Nanobody design against an Alteromonadales chalcone isomerase domain protein

The target was a chalcone isomerase domain-containing protein from Alteromonadales, and the sequence used may represent just one domain. The site combined loop residues, including H32, L33, D35, H36, P60, P70, E130 and D131, with the strand residues M127, E129, Y135, Y137 and L142. All structures and outcomes described here were computed, and none was measured experimentally.

Target sequence: MRKLPSKSFKHSLFSLLFIVCVNSHHAIASNHLTDHLKMVGQGEMSWLFIDLYQASLYSPSGKYNEKQYPQALHIVYQKNIDKQHLISATEKEWQKLGLNPQQAPYWLDALGQLWPDIKKGDELLFMVEEDGSGYFYHNQKLLGAINSEQFSHAFLSIWLSQNTSEPQLRQQLIGK

Starting nanobody: EVQLVESGGGLVQAGGSLRLSCVASGITISKRRMAWYRQPPGNERDWVATIGQKSAYYADSVKGRFTVSRDNAKNTLYLQMNSLEPEDTATYYCWDLRDTIWGQGTLVTVSS

Here is the predicted structure of the unmutated complex.
Amino acid sequence: MRKLPSKSFKHSLFSLLFIVCVNSHHAIASNHLTDHLKMVGQGEMSWLFIDLYQASLYSPSGKYNEKQYPQALHIVYQKNIDKQHLISATEKEWQKLGLNPQQAPYWLDALGQLWPDIKKGDELLFMVEEDGSGYFYHNQKLLGAINSEQFSHAFLSIWLSQNTSEPQLRQQLIGK
Amino acid sequence: EVQLVESGGGLVQAGGSLRLSCVASGITISKRRMAWYRQPPGNERDWVATIGQKSAYYADSVKGRFTVSRDNAKNTLYLQMNSLEPEDTATYYCWDLRDTIWGQGTLVTVSS
């Protein structure tokens, strides 16, 4: 049994779903945390015909500049996702990027203490302050902070690195 | 316990000026993003201004007329409001973006 057809259908479905989702009917209006920022771009993540989340990147200018803070990544989930799956996905993406292998176990442990299980419709916002410290919010309520620019850069790199696993999502997030 | 207490609201004639204060306790505001919001009568809260460590941001409706600032020694956030218009009539709230804590508000009424 061959498994390759699902990847072809995934790419086609994502293109169609992205066009519909660009109408921006719901993701912008719900979050005071980004009122002082401008949207840089917005994209959608899907896998095997399943929509996982919509993501939006924010900056003061509405332009993406790596390591120029503040920045915010806002995720609206389309599925229930256990926190263990979020942590495993984060670990895999950091391994693929080769980022901070000595610090990653400590950061994953911290995320496991901060992150809840995700329900469909939930929002997770990652706000990077001017000093590089990162703050997580679940449905606009503070979960906690990781006061490390190294962490904030490594976490945002999952979506924003030139070597990201999802280069089409990256282009959408940075407004290309 | 984090508390934010606004003051300095009142009645002012159009074209006038007013300075609002927000005294913070339980946090140190010097390195935080702090904001002013306003709620016109019968409306939702609208963003007014945000101050970070080095930068300030303003809603288009107040840009050039309002200035956000802080006094770190007094742990106090300010909003200087100049060239006030009747449309600026609202309850003004300070807000700590990091901990998402709201003050109780101070009423500003701008008469024509």

Numbering runs sequentially along each chain, without an antibody scheme. At the start, the nanobody's framework residues Y37 and W47 lay against the target's H32, D35 and H36. CDR1 reached target E129, CDR2 met H36, P60 and E130, and CDR3 covered H32, L33, Y135 and Y137. Each mutant was made from the best design so far, the incumbent, and compared with it. All substitutions were in the nanobody.

The first mutant, T50A, changed a CDR2 threonine that packed against target H36. It ranked far lower, and the model could not place it reliably. Alanine lacks threonine's hydroxyl and methyl groups, so it may have left the histidine poorly supported.

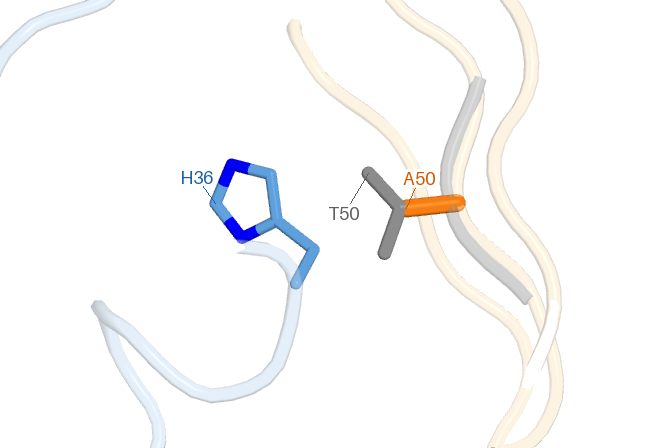
T50A beside target H36, laid onto the incumbent's pose, with the old side chain gray, the new one orange and target residues blue. In every panel, a dashed line is a polar contact in that particular model; the text counts only contacts that most of the models share.

Q53R and D99S came together. Q53 in CDR2 made a backbone hydrogen bond with target E130, while D99 in CDR3 only grazed target L142. The mutant was a better predicted binder and became the incumbent. R53 kept the bond and also packed on E130, and S99 had no stable contact. Nanobody R33 gained packing on E130, and K54 lost its backbone bond there. Adding a positive charge and removing a negative one plausibly suited this acidic site, though neither substitution could be credited alone.

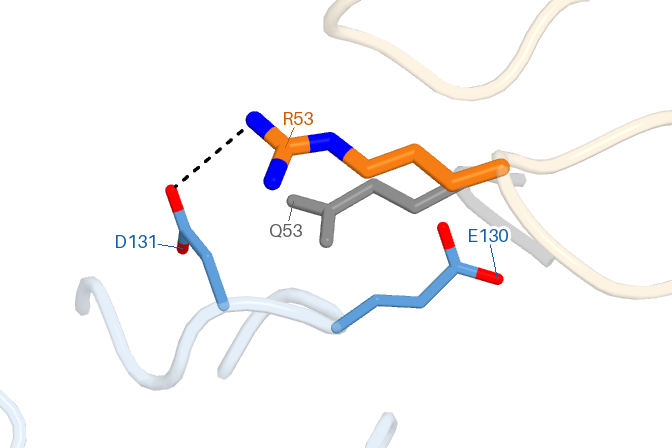
Q53R with target E130 and D131.

A56I altered a CDR2 residue with no lasting target contact. The modelled interface improved, and the substitution was kept. I56 made no lasting contact either, so the contacts did not explain the gain.

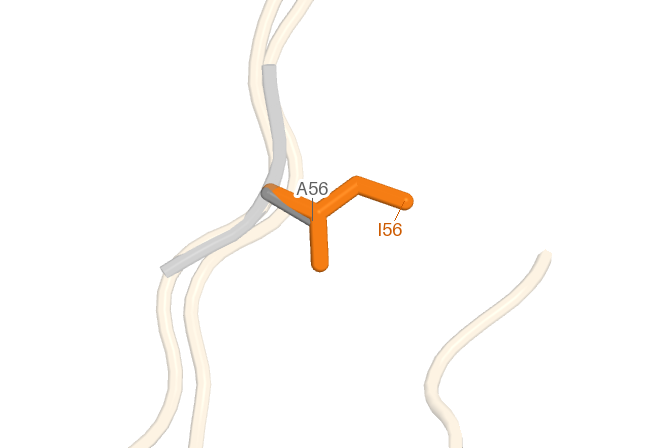
A56I, with no target residue near enough to draw.

Next, R33K was paired with K54S. R33 in CDR1 hydrogen-bonded to target H36, packed on P70 and E130, and formed a salt bridge with E129; K54 in CDR2 just brushed E130. By the model, the pair was much less likely to bind, and no dependable pose emerged. Lysine keeps the charge but lacks arginine's flat hydrogen-bonding head, while K54S removed a charge near the acidic loop. Either could have mattered.

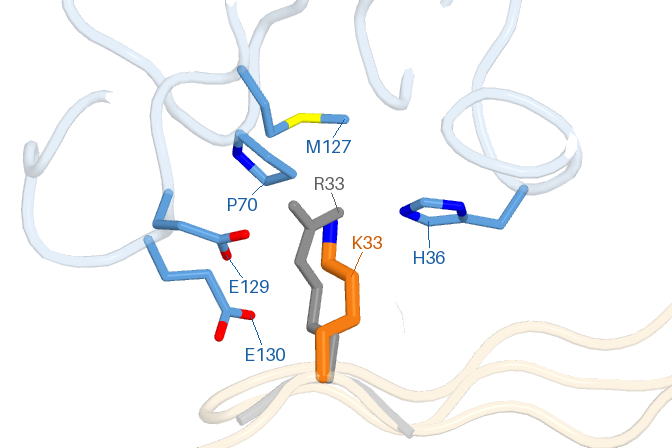
R33K laid onto the incumbent's pose, with target H36, P70, M127, E129 and E130.

K54I and T100I replaced that same lysine and a CDR3 threonine resting on target Y137. This mutant ranked far below the incumbent, with no trustworthy placement. Losing the charge near E130, or crowding Y137 with a larger nonpolar group, might have been responsible.

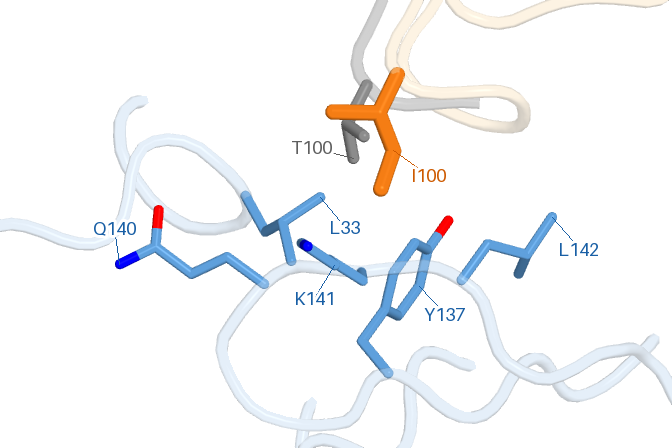
T100I with target L33, Y137, Q140, K141 and L142.

L97Q exchanged a CDR3 leucine that packed on target L33. The result was a poorer predicted binder. Q97 still touched L33, hydrogen-bonded to target E129 and made a backbone bond with Y137. Nanobody R98 lost its own backbone bond to Y137, and R33 lost its hydrogen bond to H36 while gaining a salt bridge with E130. The new polar contacts apparently did not compensate for disturbing the fit around the leucine.

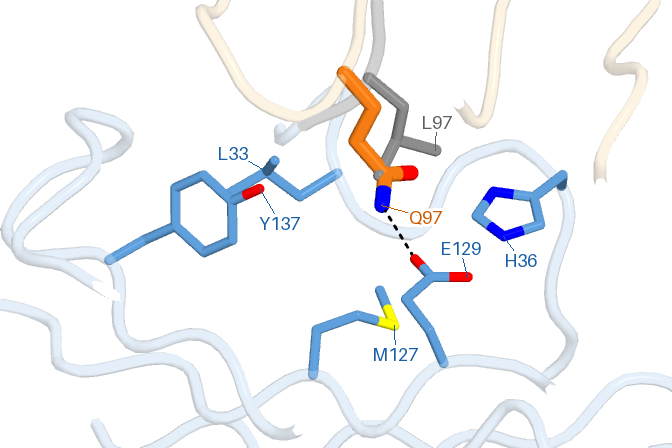
L97Q with target L33, H36, M127, E129 and Y137.

R33N, made alone, replaced the arginine that contacted target H36, P70, E129 and E130. The modelled interface deteriorated sharply, leaving no credible pose. Asparagine is shorter and uncharged, and its amide may have sat in the interface without suitable partners.

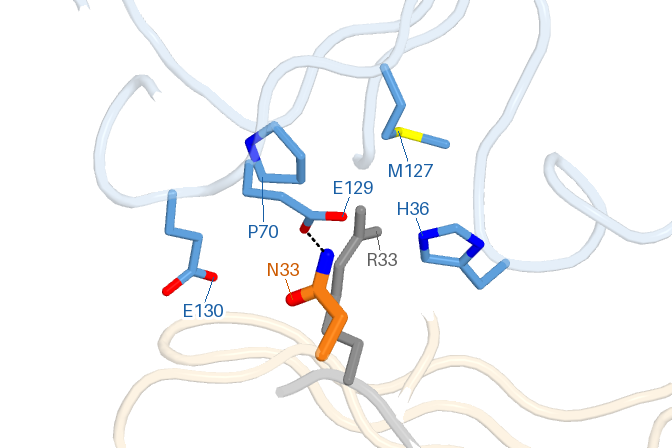
R33N with target H36, P70, M127, E129 and E130.

R98W changed a CDR3 arginine that packed against and hydrogen-bonded to target Y135, and made a backbone bond with Y137. The mutant ranked much lower and could not be docked with confidence. A rigid, neutral indole was probably a poor replacement for a flexible cation lying over a tyrosine near target E129.

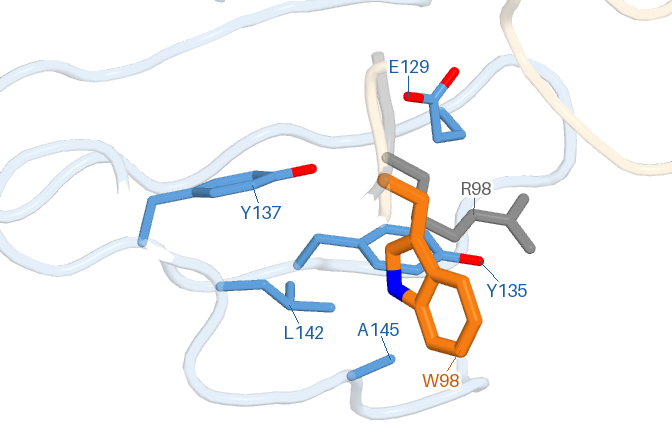
R98W laid out among target E129, Y135, Y137, L142 and A145.

R53K and L97V involved the arginine with a backbone bond to target E130 and the leucine on target L33. Together they gave a far poorer predicted binder. K53 hardly reached E130, and V97 only skimmed L33 and Y137. Nanobody K54 and S55 picked up contacts with E130, while R33 lost its packing on P70 and E130. Both replacements were conservative but smaller, and each may have loosened the fit.

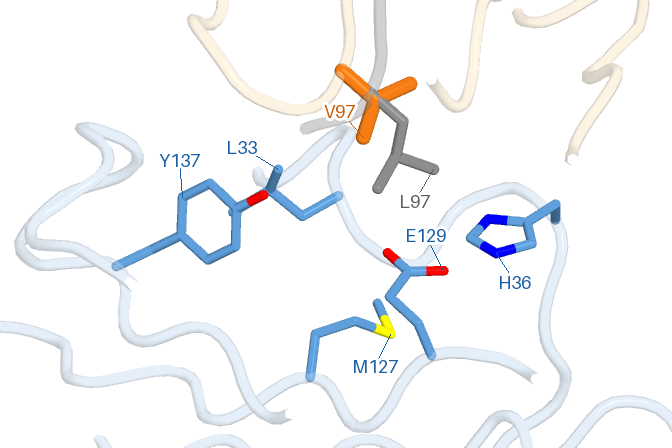
L97V with target L33, H36, M127, E129 and Y137.

S55I changed a CDR2 serine in marginal contact with target E130. The model judged this mutant more likely to bind, and it took over as incumbent. I55 packed on target P60, where a larger hydrocarbon side chain could plausibly cover the proline ring as serine had not.

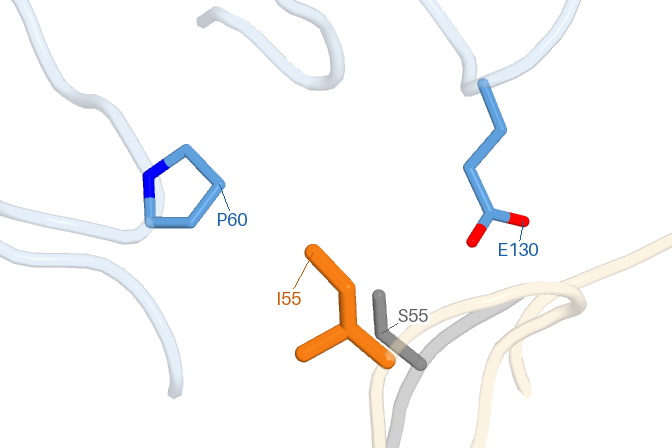
S55I with target P60 and E130.

L97Q was then tried in this new background, where the leucine still rested on target L33. It ranked far lower. Q97 again bonded to target E129 and Y137, but this time did not pack on L33. Nanobody R98 again lost its backbone bond to Y137, and R53 lost packing on E130. The repeat suggested that leucine's nonpolar fit was worth more than glutamine's hydrogen bonds.

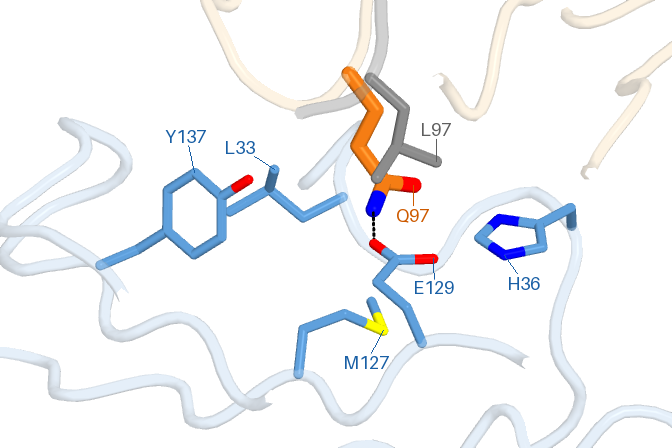
L97Q in the S55I background, with target L33, H36, M127, E129 and Y137.

S99E replaced a serine that had no consistent target contact. The modelled interface deteriorated greatly. E99 merely grazed target L142. Nanobody R53 gained a salt bridge with D131 but lost packing on E130, and L97 came off target L33. A negative charge may have been unwelcome by this acidic site, consistent with the earlier gain when D99 was replaced alongside Q53R.

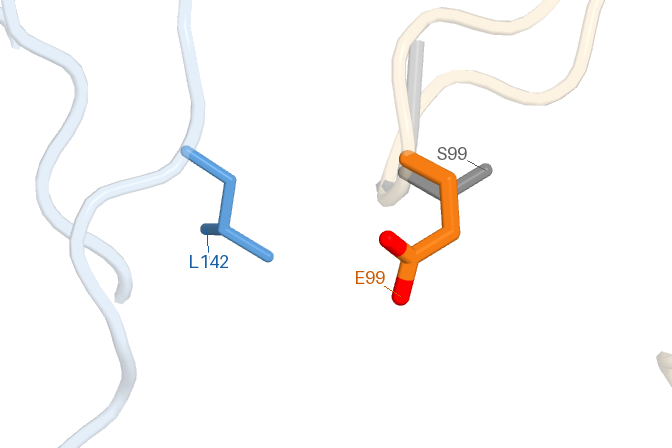
S99E with target L142.

L97I and T100A altered the CDR3 residues packed on target L33 and Y137, respectively. This mutant was far less likely to bind, by the model. I97 made a backbone bond with Y137 but no longer packed on L33, and A100 left Y137 and only brushed target Q140. Either loss could have been costly; the first suggested that leucine's shape mattered as well as its hydrophobicity.

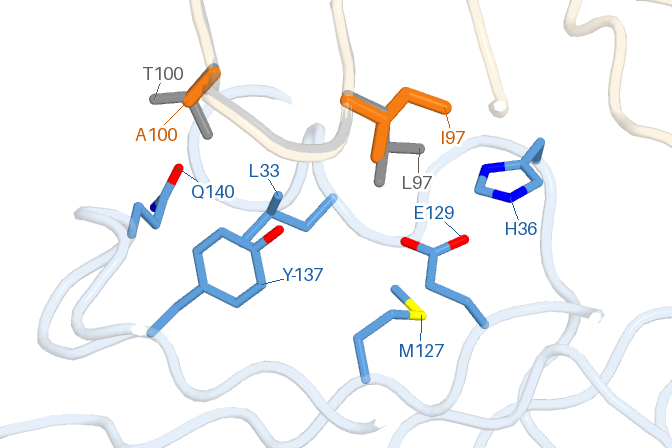
L97I and T100A with target L33, H36, M127, E129, Y137 and Q140.

I55G and R98M replaced the isoleucine on target P60 and the arginine engaging target Y135 and Y137. The mutant fell far down the ranking, and its position on the target was unresolved. Glycine offers no side chain for packing, and methionine lacks arginine's charge and hydrogen-bond donors, so both may have contributed.

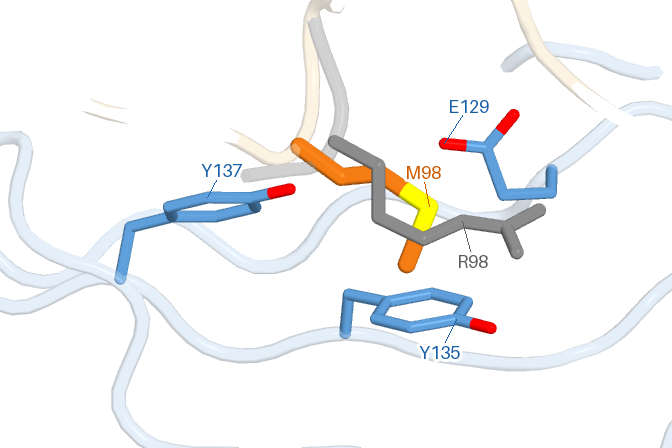
R98M laid onto the incumbent's pose, with target E129, Y135 and Y137.

R33A and T100S changed the arginine contacting target H36, P70, E129 and E130, and the threonine on target Y137. The mutant ranked higher and became the incumbent. A33 had no persistent contact, and S100 lightly touched target L33, Y137 and Q140. Nanobody R53 gained packing and a salt bridge with D131, and I55 packed on E130. Alanine may have freed room for this arrangement without inserting a mismatched polar group, as lysine or asparagine might have done. Neither substitution was tested alone, so this remained conjecture.

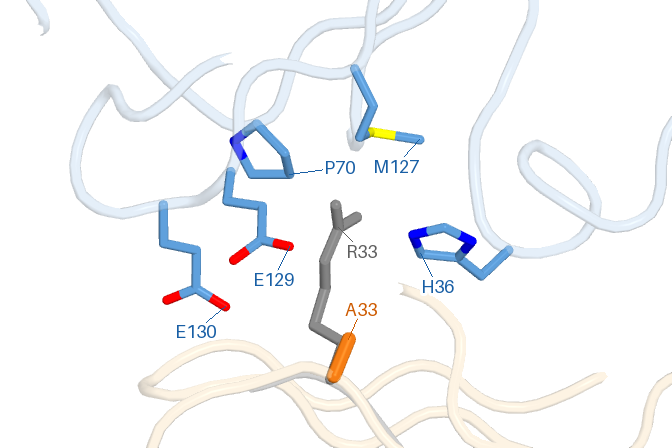
R33A with target H36, P70, M127, E129 and E130.

That mutant was the best overall, carrying R33A, Q53R, S55I, A56I, D99S and T100S. It was a far better predicted binder than the starting nanobody, and its interface was modelled with confidence. In it, nanobody R98 supplied the salt bridge to target E129 that R33 had once made.

Final nanobody: EVQLVESGGGLVQAGGSLRLSCVASGITISKRAMAWYRQPPGNERDWVATIGRKIIYYADSVKGRFTVSRDNAKNTLYLQMNSLEPEDTATYYCWDLRSSIWGQGTLVTVSS

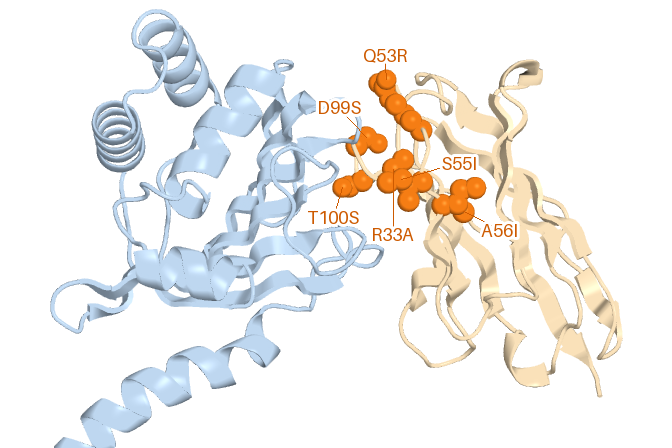
The whole final complex, with the target pale blue, the nanobody pale orange and side chains that differ from the start as orange spheres.

The predictions favored a binder that covered the target's H32–L37 loop with aromatics: nanobody Y37, W47, Y57, W95 and W102, none of which was varied. Beside them, T50 packed on target H36 and L97 on target L33. Arginine suited position 53, against target E130 and D131, and position 98, against target E129, Y135 and Y137. K54 made a backbone bond with E130, although its side chain was never tested alone. Isoleucine was favored at 55, near target P60 and E130, and at 56 for reasons unknown. Serine served at 99, and alanine at 33 succeeded together with serine at 100.

The predictions argued against alanine at 50, asparagine at 33, glutamine at 97, tryptophan at 98 and an acidic side chain at 99. Even valine or isoleucine at 97 appeared only in poorer mutants, albeit with other substitutions. Overall, the model preferred closely fitting nonpolar and aromatic side chains around the target's H32, L33 and H36, with arginines reaching its acidic E129–D131 stretch.